# Fitting a minibinder to the chemotaxis protein CheW

How does a small protein grip a site that mixes greasy side chains, backbone polar groups and scattered charges? Burying the hydrocarbon is favorable, but every polar group buried along with it needs a partner to replace water. That is the problem posed by CheW from Clostridium, here approached with a 67-residue minibinder. The structures and outcomes that follow are all computed, and none is measured.

Target sequence: MNSYFEEQIEENDTISEKYITFYIDKEYYAIEIKYVLEIIGIQPITEIPKTPEFIKGIINLRGKIIPVMDVRTKFNKEFVQYHERTCIIVVEVDRVPTGLIVDGVSEVLKIEDHMISAVPSQEHEHTYIKGIGRIGEDIRIILDCKELIDGIEIY

Starting binder: SKEERYEEARERLREVFNDPELEVGDPLLVILQFEDDNYTIVLEFKYDGRSYLAFTHNGELTSVKEL

This is the structural model for those sequences.
């Protein structure tokens, strides 16, 4: 019996509970790794006129035009100039690829459902927050990727 | 409707370039701003053998960039 196949099965079982974590300032966030296609460094962005401030424009990724969103600005924080550690997390939801510009990527964590506390909708202003993950003493704000990129469509 | 906005943007391009036969592709990207019903459509079109992006907002051309 090839142990490689057994490892693949276990990885599939845990992927639904695995999150990539990233930070904006000193706050840590998490998104389900199943939505992540790749992580790249910041690159030149072609601005799109008259979009919301958090839509910074488009990038050309190997011939595909992909919109990029500044997560800091999406969270109503002041824009900060990009630097060498600035990353783009390329996610795909329902065949819609979107680049998420973040201050940096941290680690991949397993966050089980019992570690996540729901946030009542009447207590927060944004639909893209799924909950609060507690891993020991650490806090991660769990994001709903579909709600985060809502309003962007690709033909 | 969405298809009507799409076709309106194409026709605006043909009008701006004074070319009713201008080759305009399907939208590459549509961005919806639900709170104020604003929308942005990015289209690819071809002119003089070269490809371009047209950026439109609420049916009006806002900029053009060569690919």
């Amino acid at each position: 019996m090839n142990s490689y196949f057994e490892e693949q099965i276990e990885e599939n079982d845990t992927i639904s509970e695995k999150y990539i974590t990233f930070y904006i300032d000193k706050e840590y966030y998490a998104i389900e790794i199943k939505y992540v296609l790749e992580i790249i460094g910041i690159q030149p962005i072609t601005e799109i006129p008259k979009t919301p401030e958090f839509i910074k424009g488009i990038i050309n990724l190997r011939g595909k035009i992909i919109p990029v969103m500044d997560v800091r600005t999406k969270f109503n924080k002041e824009f900060v100039q990009y630097h060498e550690r600035t990353c783009i997390i390329v996610v795909e939801v329902d065949r819609v690829p979107t680049g998420l510009i973040v201050d940096g990527v941290s680690e991949v964590l397993k966050i089980e459902d019992h570690m996540i506390s729901a946030v009542p909708s009447q207590e927060h202003e944004h639909t893209y927050i799924k909950g609060i993950g507690r891993i020991g003493e650490d806090i991660r704000i769990i994001l709903d990727c579909k709600e985060l990129i809502d309003g962007i469509e690709i033909y | 409707s969405k298809e009507e906005r799409y076709e309106e943007a194409r026709e605006r391009l043909r009008e701006v370039f004074n070319d009713p036969e201008l080759e305009v592709g399907d939208p590459l990207l549509v961005i919806l701003q639900f709170e104020d019903d604003n929308y942005t459509i990015v289209l690819e079109f071809k002119y003089d053998g070269r490809s371009y992006l047209a950026f439109t907002h609420n049916g009006e051309l806002t900029s053009v960039k060569e690919l």

The binder's first strand pairs with the backbone of target Gly151 and Glu153, while its other strands face the target loop from Thr46 to Pro52. Every mutation is in the binder, and each trial is compared with the incumbent, the best design so far.

## The first strand and the neighboring sheet

What does p.Leu29Met do in the first strand? It makes a better predicted binder and becomes the incumbent. Leucine touches only target Pro67, whereas methionine also reaches Ile58, Ile65 and Ile154. Its long, flexible chain probably fits this hydrophobic patch more fully.

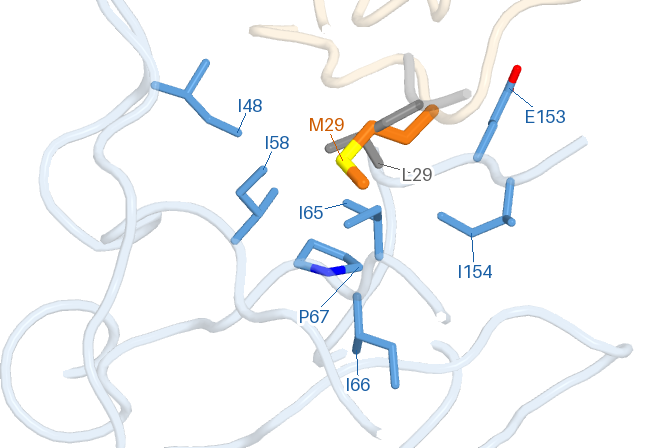
The p.Leu29Met mutation near target Ile58, Ile65, Pro67 and Ile154, with the old side chain gray, the new one orange and target residues blue. These views use one predicted model apiece and draw its polar contacts as dashes; the text follows the consensus of the predictions, so the two can differ.

What about p.Leu28Arg/p.Met29Asp/p.Leu32Phe/p.Phe34His, along that strand and the next loop? The variant is far less likely to bind, by the model, which finds no reliable placement for it. Aspartate in methionine's greasy patch is a plausible cause, though the other mutations may contribute.

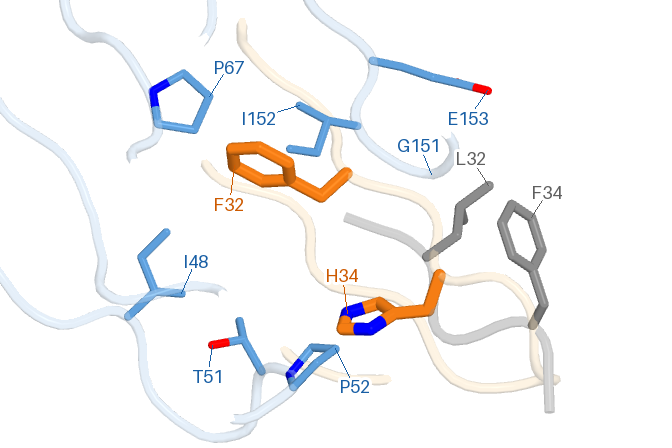
The p.Leu32Phe/p.Phe34His mutations, overlaid on the earlier design's pose, near target Pro52, Gly151 and Glu153.

How does p.Tyr6Phe/p.Gln33Glu/p.Phe55Thr fare? It comes out behind in the prediction, with an uncertain binding mode. In the incumbent, binder Phe55 on the third strand covers target Ile48, Pro49 and Ile58, a surface that small, polar threonine may be unable to span.

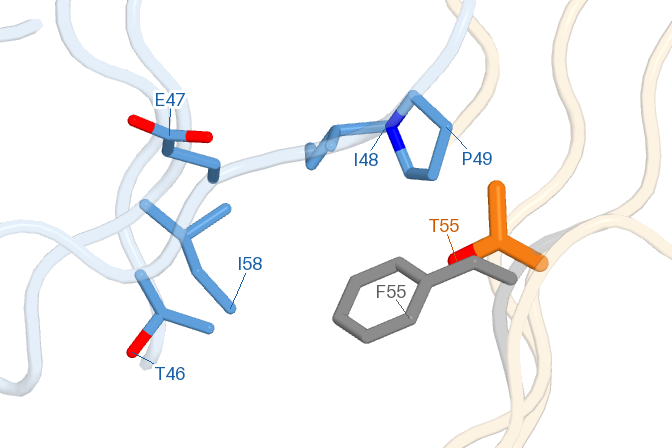
The p.Phe55Thr mutation beside target Ile48, Pro49 and Ile58.

What follows from p.Ile31Gln/p.Thr40Gln/p.Phe55His/p.His57Glu, spread across the sheet? It is a far poorer predicted binder, and no convincing complex emerges. Binder Ile31, which rests on target Ile55, turns polar along with binder Phe55. Burying their replacements would probably be costly.

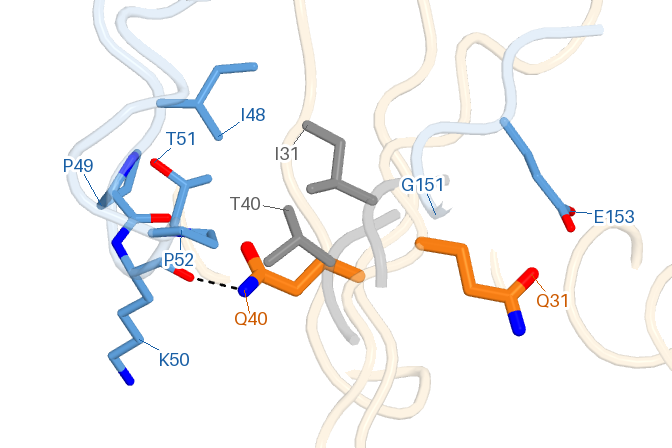
The p.Ile31Gln/p.Thr40Gln mutations near target Ile48, Thr51 and Pro52.

Does one extra carbon, in p.Val30Ile, matter? It is predicted to be neutral, so the incumbent stays. The backbone hydrogen bond to target Glu153 survives, while side-chain packing moves from target Tyr155 to Glu153. Either β-branched residue seems to suit this strand position.

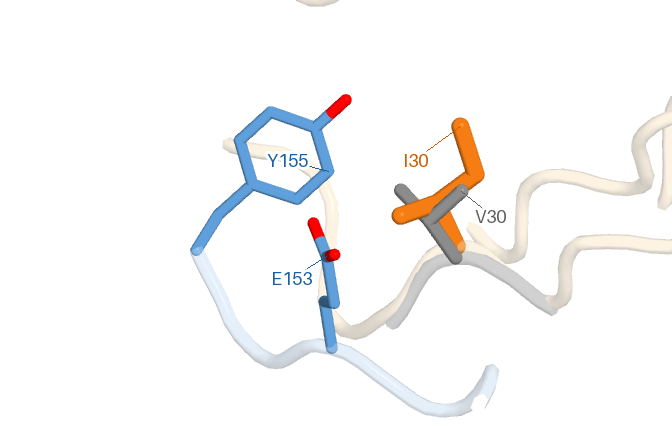
The p.Val30Ile mutation beside target Glu153 and Tyr155.

## Around the target's proline-containing loop

What is the effect of p.Gln33Asp/p.Thr56Val/p.Ser63Gly? The set is predicted to strengthen binding, and all three mutations carry forward. Binder Asp33 lies against target Pro52 as glutamine did, position 56 makes no lasting contact, and Gly63 gives up serine's contact with target Pro49. Elsewhere, binder Lys2 trades its salt bridge to target Glu153 for contacts with Tyr155. These shifts do not clearly explain the gain.

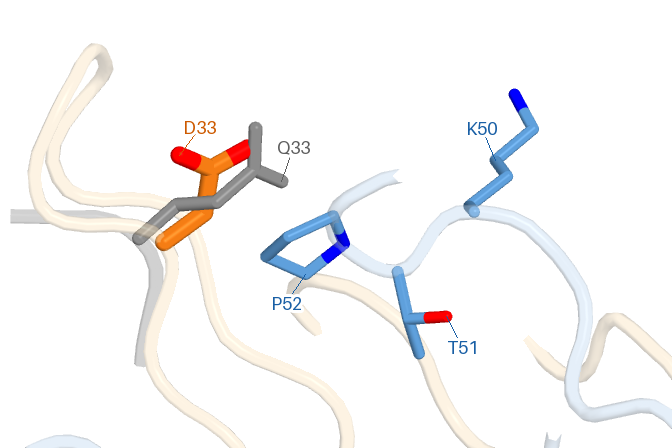
The p.Gln33Asp mutation near target Lys50, Thr51 and Pro52.

Where does p.Phe34Tyr/p.Val42Ser/p.Phe55Tyr/p.Lys65Glu land? Far behind in the prediction, without a dependable docked structure. Hydroxyls are added to the rings that meet target Asp150 and Gly151 (position 34) and the Ile48 patch (position 55), and the charge beside target Thr46 is reversed. An unpartnered hydroxyl could be costly, but no mutation is tested alone.

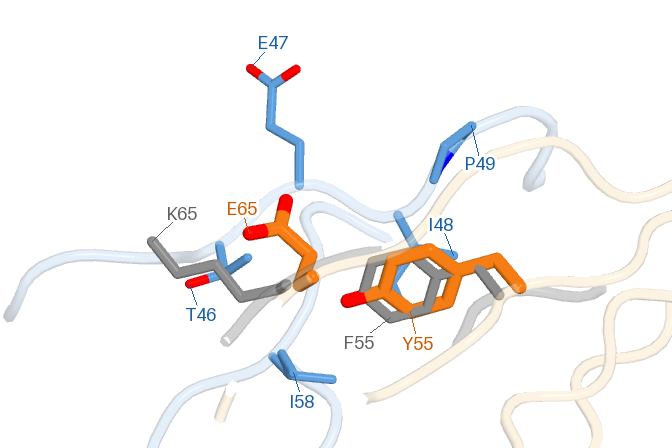
The p.Phe55Tyr/p.Lys65Glu mutations near target Thr46, Ile48, Pro49 and Ile58.

And p.Glu3Val/p.Asp33Lys/p.Phe55Ile/p.Thr62Val? It is predicted to be strongly deleterious. Binder Ile55 retains target Ile48 and Pro49 but misses Ile58, and binder Lys33 leaves target Pro52 for Gly151. Hydrophobicity at position 55 may be insufficient without the ring's reach.

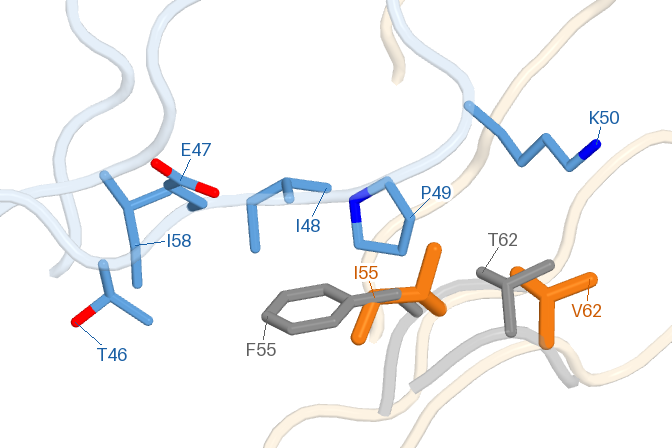
The p.Phe55Ile/p.Thr62Val mutations near target Ile48, Pro49, Lys50 and Ile58.

What happens with p.Pro27Asp/p.Leu32Phe/p.Asp33Ser, in and just before the first strand? It is a poorer predicted binder. The backbone bond to target Gly151 passes from binder position 32 to 33, and Phe32 settles among target Ile48, Thr51, Ile55, Pro67 and Ile152. The strand appears to slip out of register, costing binder Met29 its hold on target Ile58 and Ile65.

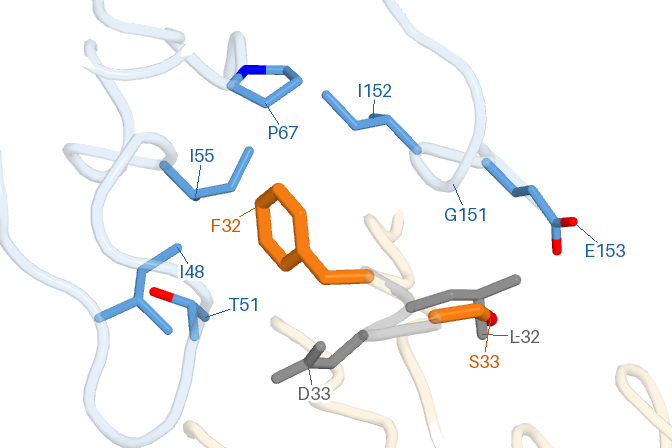
The p.Leu32Phe/p.Asp33Ser mutations near target Ile48, Ile55, Pro67, Gly151 and Ile152.

What does p.Phe55Pro do by itself? It is predicted to weaken binding. Proline keeps target Ile48 but loses Pro49 and Ile58, although binder Leu53 picks up the latter. Reduced coverage may be responsible, and proline also lacks the backbone NH that strands use for pairing.

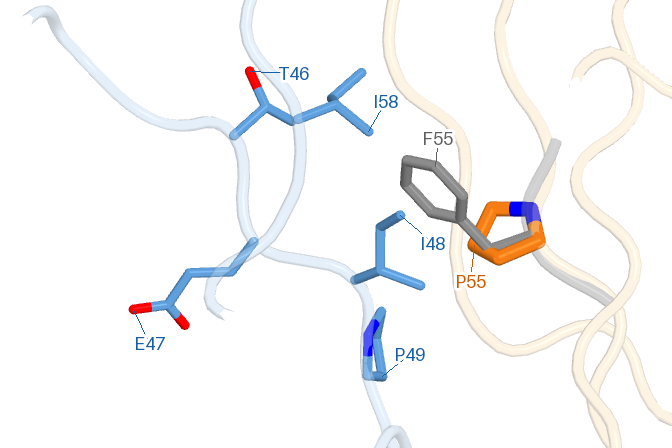
The p.Phe55Pro mutation beside target Ile48, Pro49 and Ile58.

How about p.Lys2Ile/p.Leu32Phe/p.Phe55Val? By the model, it is much less likely to bind and cannot be placed with confidence. The lysine that engages target Ile154 and Tyr155 is gone, and valine offers the Ile48 patch less surface than phenylalanine. Either could matter.

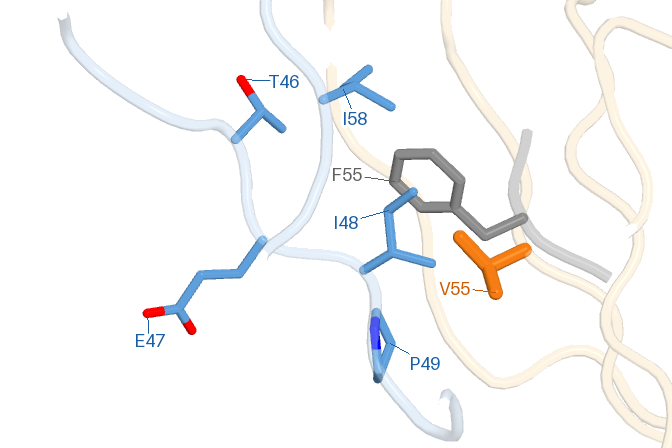
The p.Phe55Val mutation beside target Ile48, Pro49 and Ile58.

## The target's C-terminal segment and the adjoining surface

What comes of adding positive charge with p.Glu3Arg/p.Leu28Lys/p.Ile41Arg? The result is a much poorer predicted binder. Neither arginine finds a stable target partner. Binder Lys28 bonds to the backbone of target Tyr155 but loses leucine's packing on target Ile65, while binder Tyr6 and Pro27 lose touch with Tyr155. The charges seem to bring little in exchange.

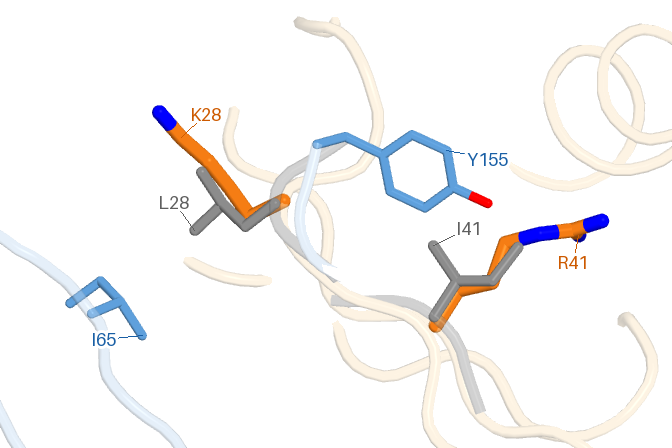
The p.Leu28Lys/p.Ile41Arg mutations near target Ile65 and Tyr155.

How does the model treat p.Met29Phe/p.Val30Ile/p.Ile31Asn/p.Glu66Ile? It predicts much weaker binding. Binder positions 29 and 31 take over the backbone bonds to target Glu153 and Gly151 from positions 30 and 32. In this apparent register shift, Phe29 lies on target Tyr155, away from the patch methionine occupied.

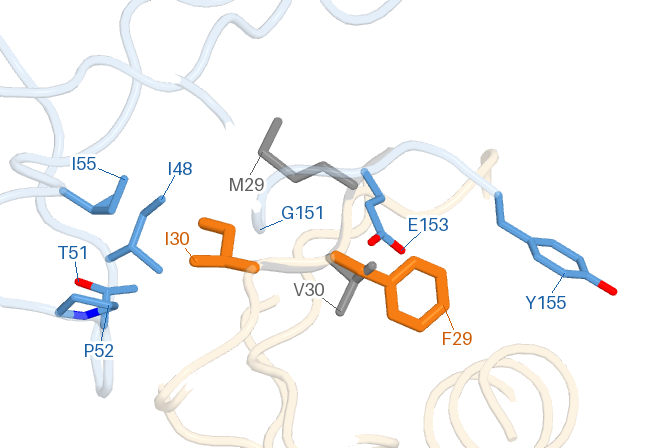
The p.Met29Phe/p.Val30Ile mutations near target Thr51, Ile55, Glu153 and Tyr155.

What about p.Lys2His/p.Glu3Arg/p.Ile31Tyr, in the first helix and strand? It comes out far behind in the prediction. Binder Tyr31 spreads over target Pro52, Ile55, Gly151 and Ile152, but binder Met29 loses target Ile58 and Ile65. The bulky ring may displace its neighbors, though the helix mutations could also be responsible.

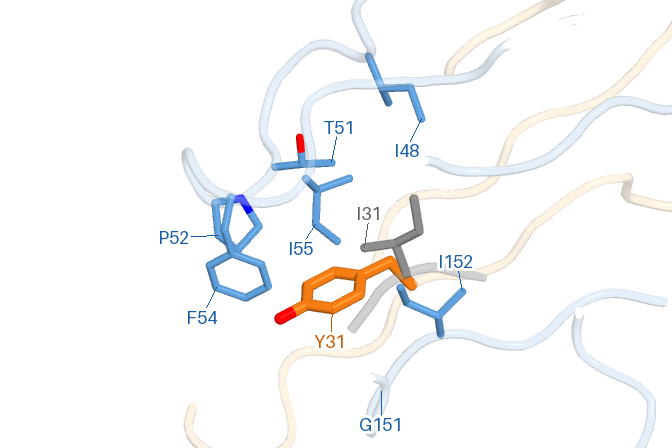
The p.Ile31Tyr mutation among target Pro52, Ile55, Gly151 and Ile152.

Where does p.Leu28Val/p.Phe55Trp/p.Thr62Val leave the design? It is far less likely to bind, by the model. Binder Trp55 touches target Thr46, Ile48 and Pro49 but misses Ile58, and binder Val28 lacks leucine's contact with target Ile65. Shape probably matters at position 55, since a larger ring does not preserve the fit.

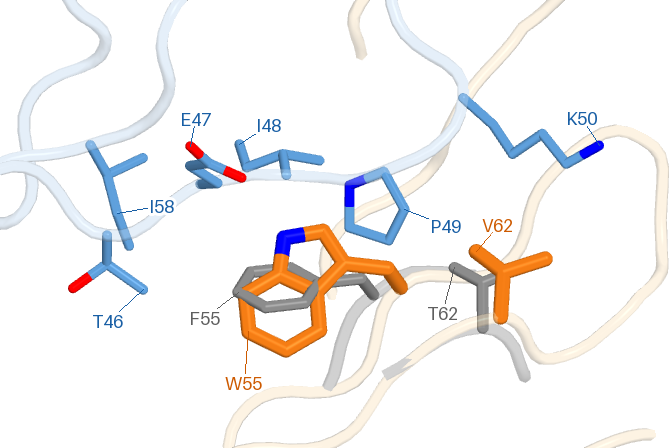
The p.Phe55Trp/p.Thr62Val mutations near target Thr46, Ile48, Pro49, Lys50 and Ile58.

What does p.Val30Gln/p.Asp33Lys/p.His57Asp produce? A far poorer predicted binder, with no trustworthy pose. Glutamine favors strands less than valine does, and binder His57 no longer supplies its hydrogen bond to the backbone of target Lys50. Placing an acid near that lysine does not rescue this combination.

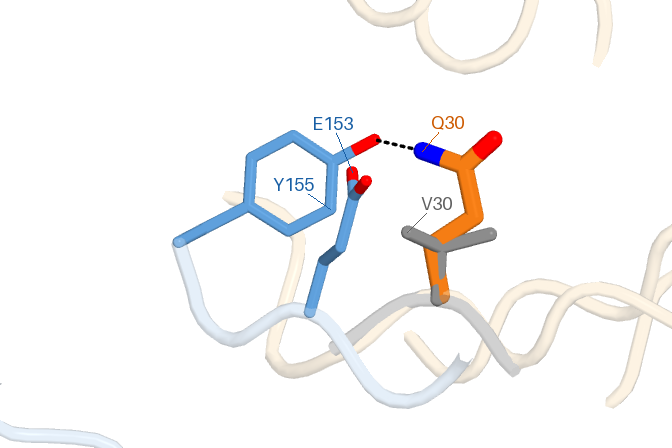
The p.Val30Gln mutation beside target Glu153 and Tyr155.

Does p.Pro27Val, in the loop before the first strand, make a difference? It is predicted to be neutral and is not retained. Valine rests on target Tyr155 as proline does, suggesting that either small nonpolar residue serves.

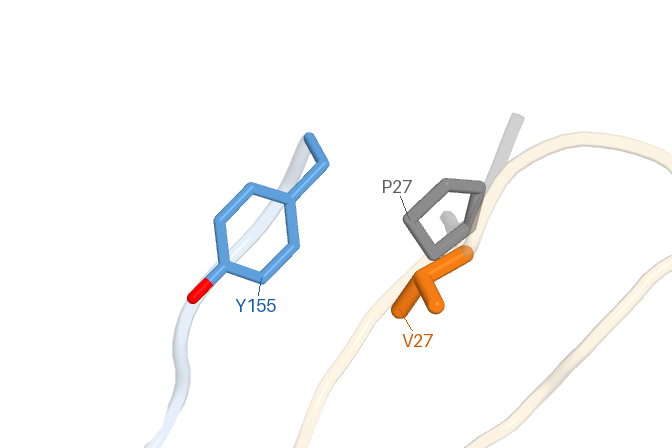
The p.Pro27Val mutation beside target Tyr155.

What is the outcome of p.Tyr6Phe/p.Leu32Phe/p.His57Phe? The trio is predicted to be beneficial and becomes the incumbent. Binder Phe6 stays on target Tyr155, while Phe32 keeps the backbone bond to target Gly151 and adds packing on Glu153. Binder Phe57 gives up histidine's hydrogen bond but still lies against target Lys50, perhaps along its hydrocarbon stem. The credit cannot be divided, but phenylalanines at 6 and 32, both present in earlier losing sets, are evidently acceptable in this company.

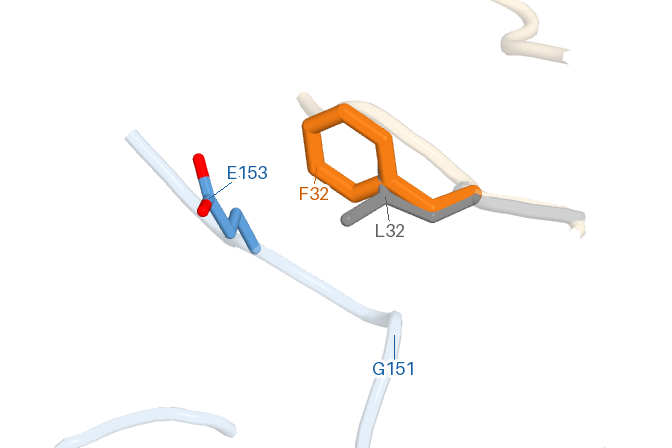
The p.Leu32Phe mutation beside target Gly151 and Glu153.

How does p.Leu28Ile/p.Val30Ile/p.Thr40Asn/p.Thr62Glu compare? It comes out ahead in the prediction, and all four mutations are kept. Binder Ile28 adds packing on target Ile65, and Ile30 preserves the pairing with target Glu153. Where threonine only grazed the target loop, binder Asn40 packs on Ile48 and Thr51 and hydrogen-bonds to the backbone of Pro49. On the fourth strand, binder Glu62 forms a salt bridge with target Lys50. Since p.Val30Ile alone was neutral earlier, the other mutations are likelier contributors.

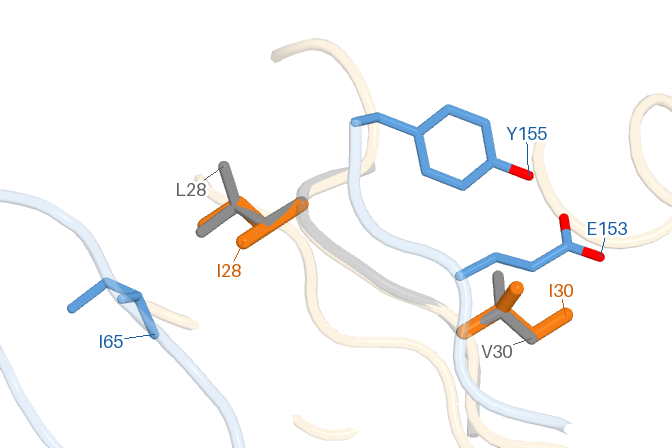
The p.Leu28Ile/p.Val30Ile mutations near target Ile65, Glu153 and Tyr155.

## The whole interface

This last incumbent is the best design overall, a far better predicted binder than the start, with a confidently modelled interface. It carries p.Tyr6Phe/p.Leu28Ile/p.Leu29Met/p.Val30Ile/p.Leu32Phe/p.Gln33Asp/p.Thr40Asn/p.Thr56Val/p.His57Phe/p.Thr62Glu/p.Ser63Gly.

Final binder: SKEERFEEARERLREVFNDPELEVGDPIMIIFDFEDDNYNIVLEFKYDGRSYLAFVFNGELEGVKEL

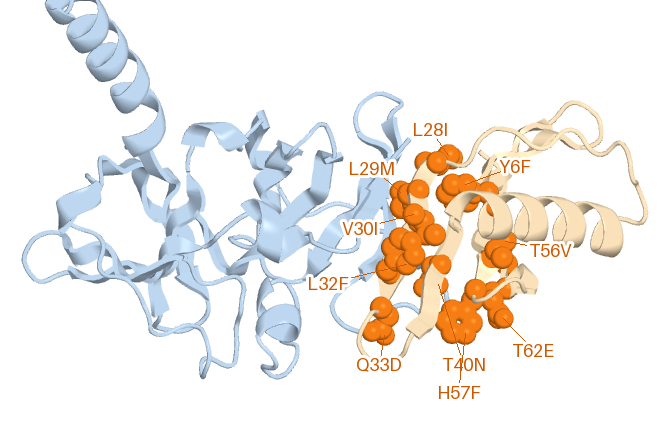
The final complex, with the target pale blue, the binder pale orange and side chains that differ from the start as orange spheres.

So what does CheW want from a binder? The predictions favor a strand whose positions 28, 30 and 32 pair with the backbone of target Tyr155, Glu153 and Gly151. Between them, they favor flexible methionine at 29 for the patch of target Ile58, Ile65, Pro67 and Ile154, and isoleucine at 31 for target Ile55 and Ile152. Phenylalanine at binder position 55 spans target Ile48, Pro49 and Ile58; every variant replacing it falls behind, although only proline is tested alone.

Around this core, with support only from combined mutations, the predictions favor isoleucine at 28, aromatic rings at 6, 32 and 57, asparagine at 40 for the target loop's backbone and glutamate at 62 for target Lys50. They argue against polar or charged groups on the hydrophobic patches, bulkier rings at 29 and 31, and combinations that shift the strand's register.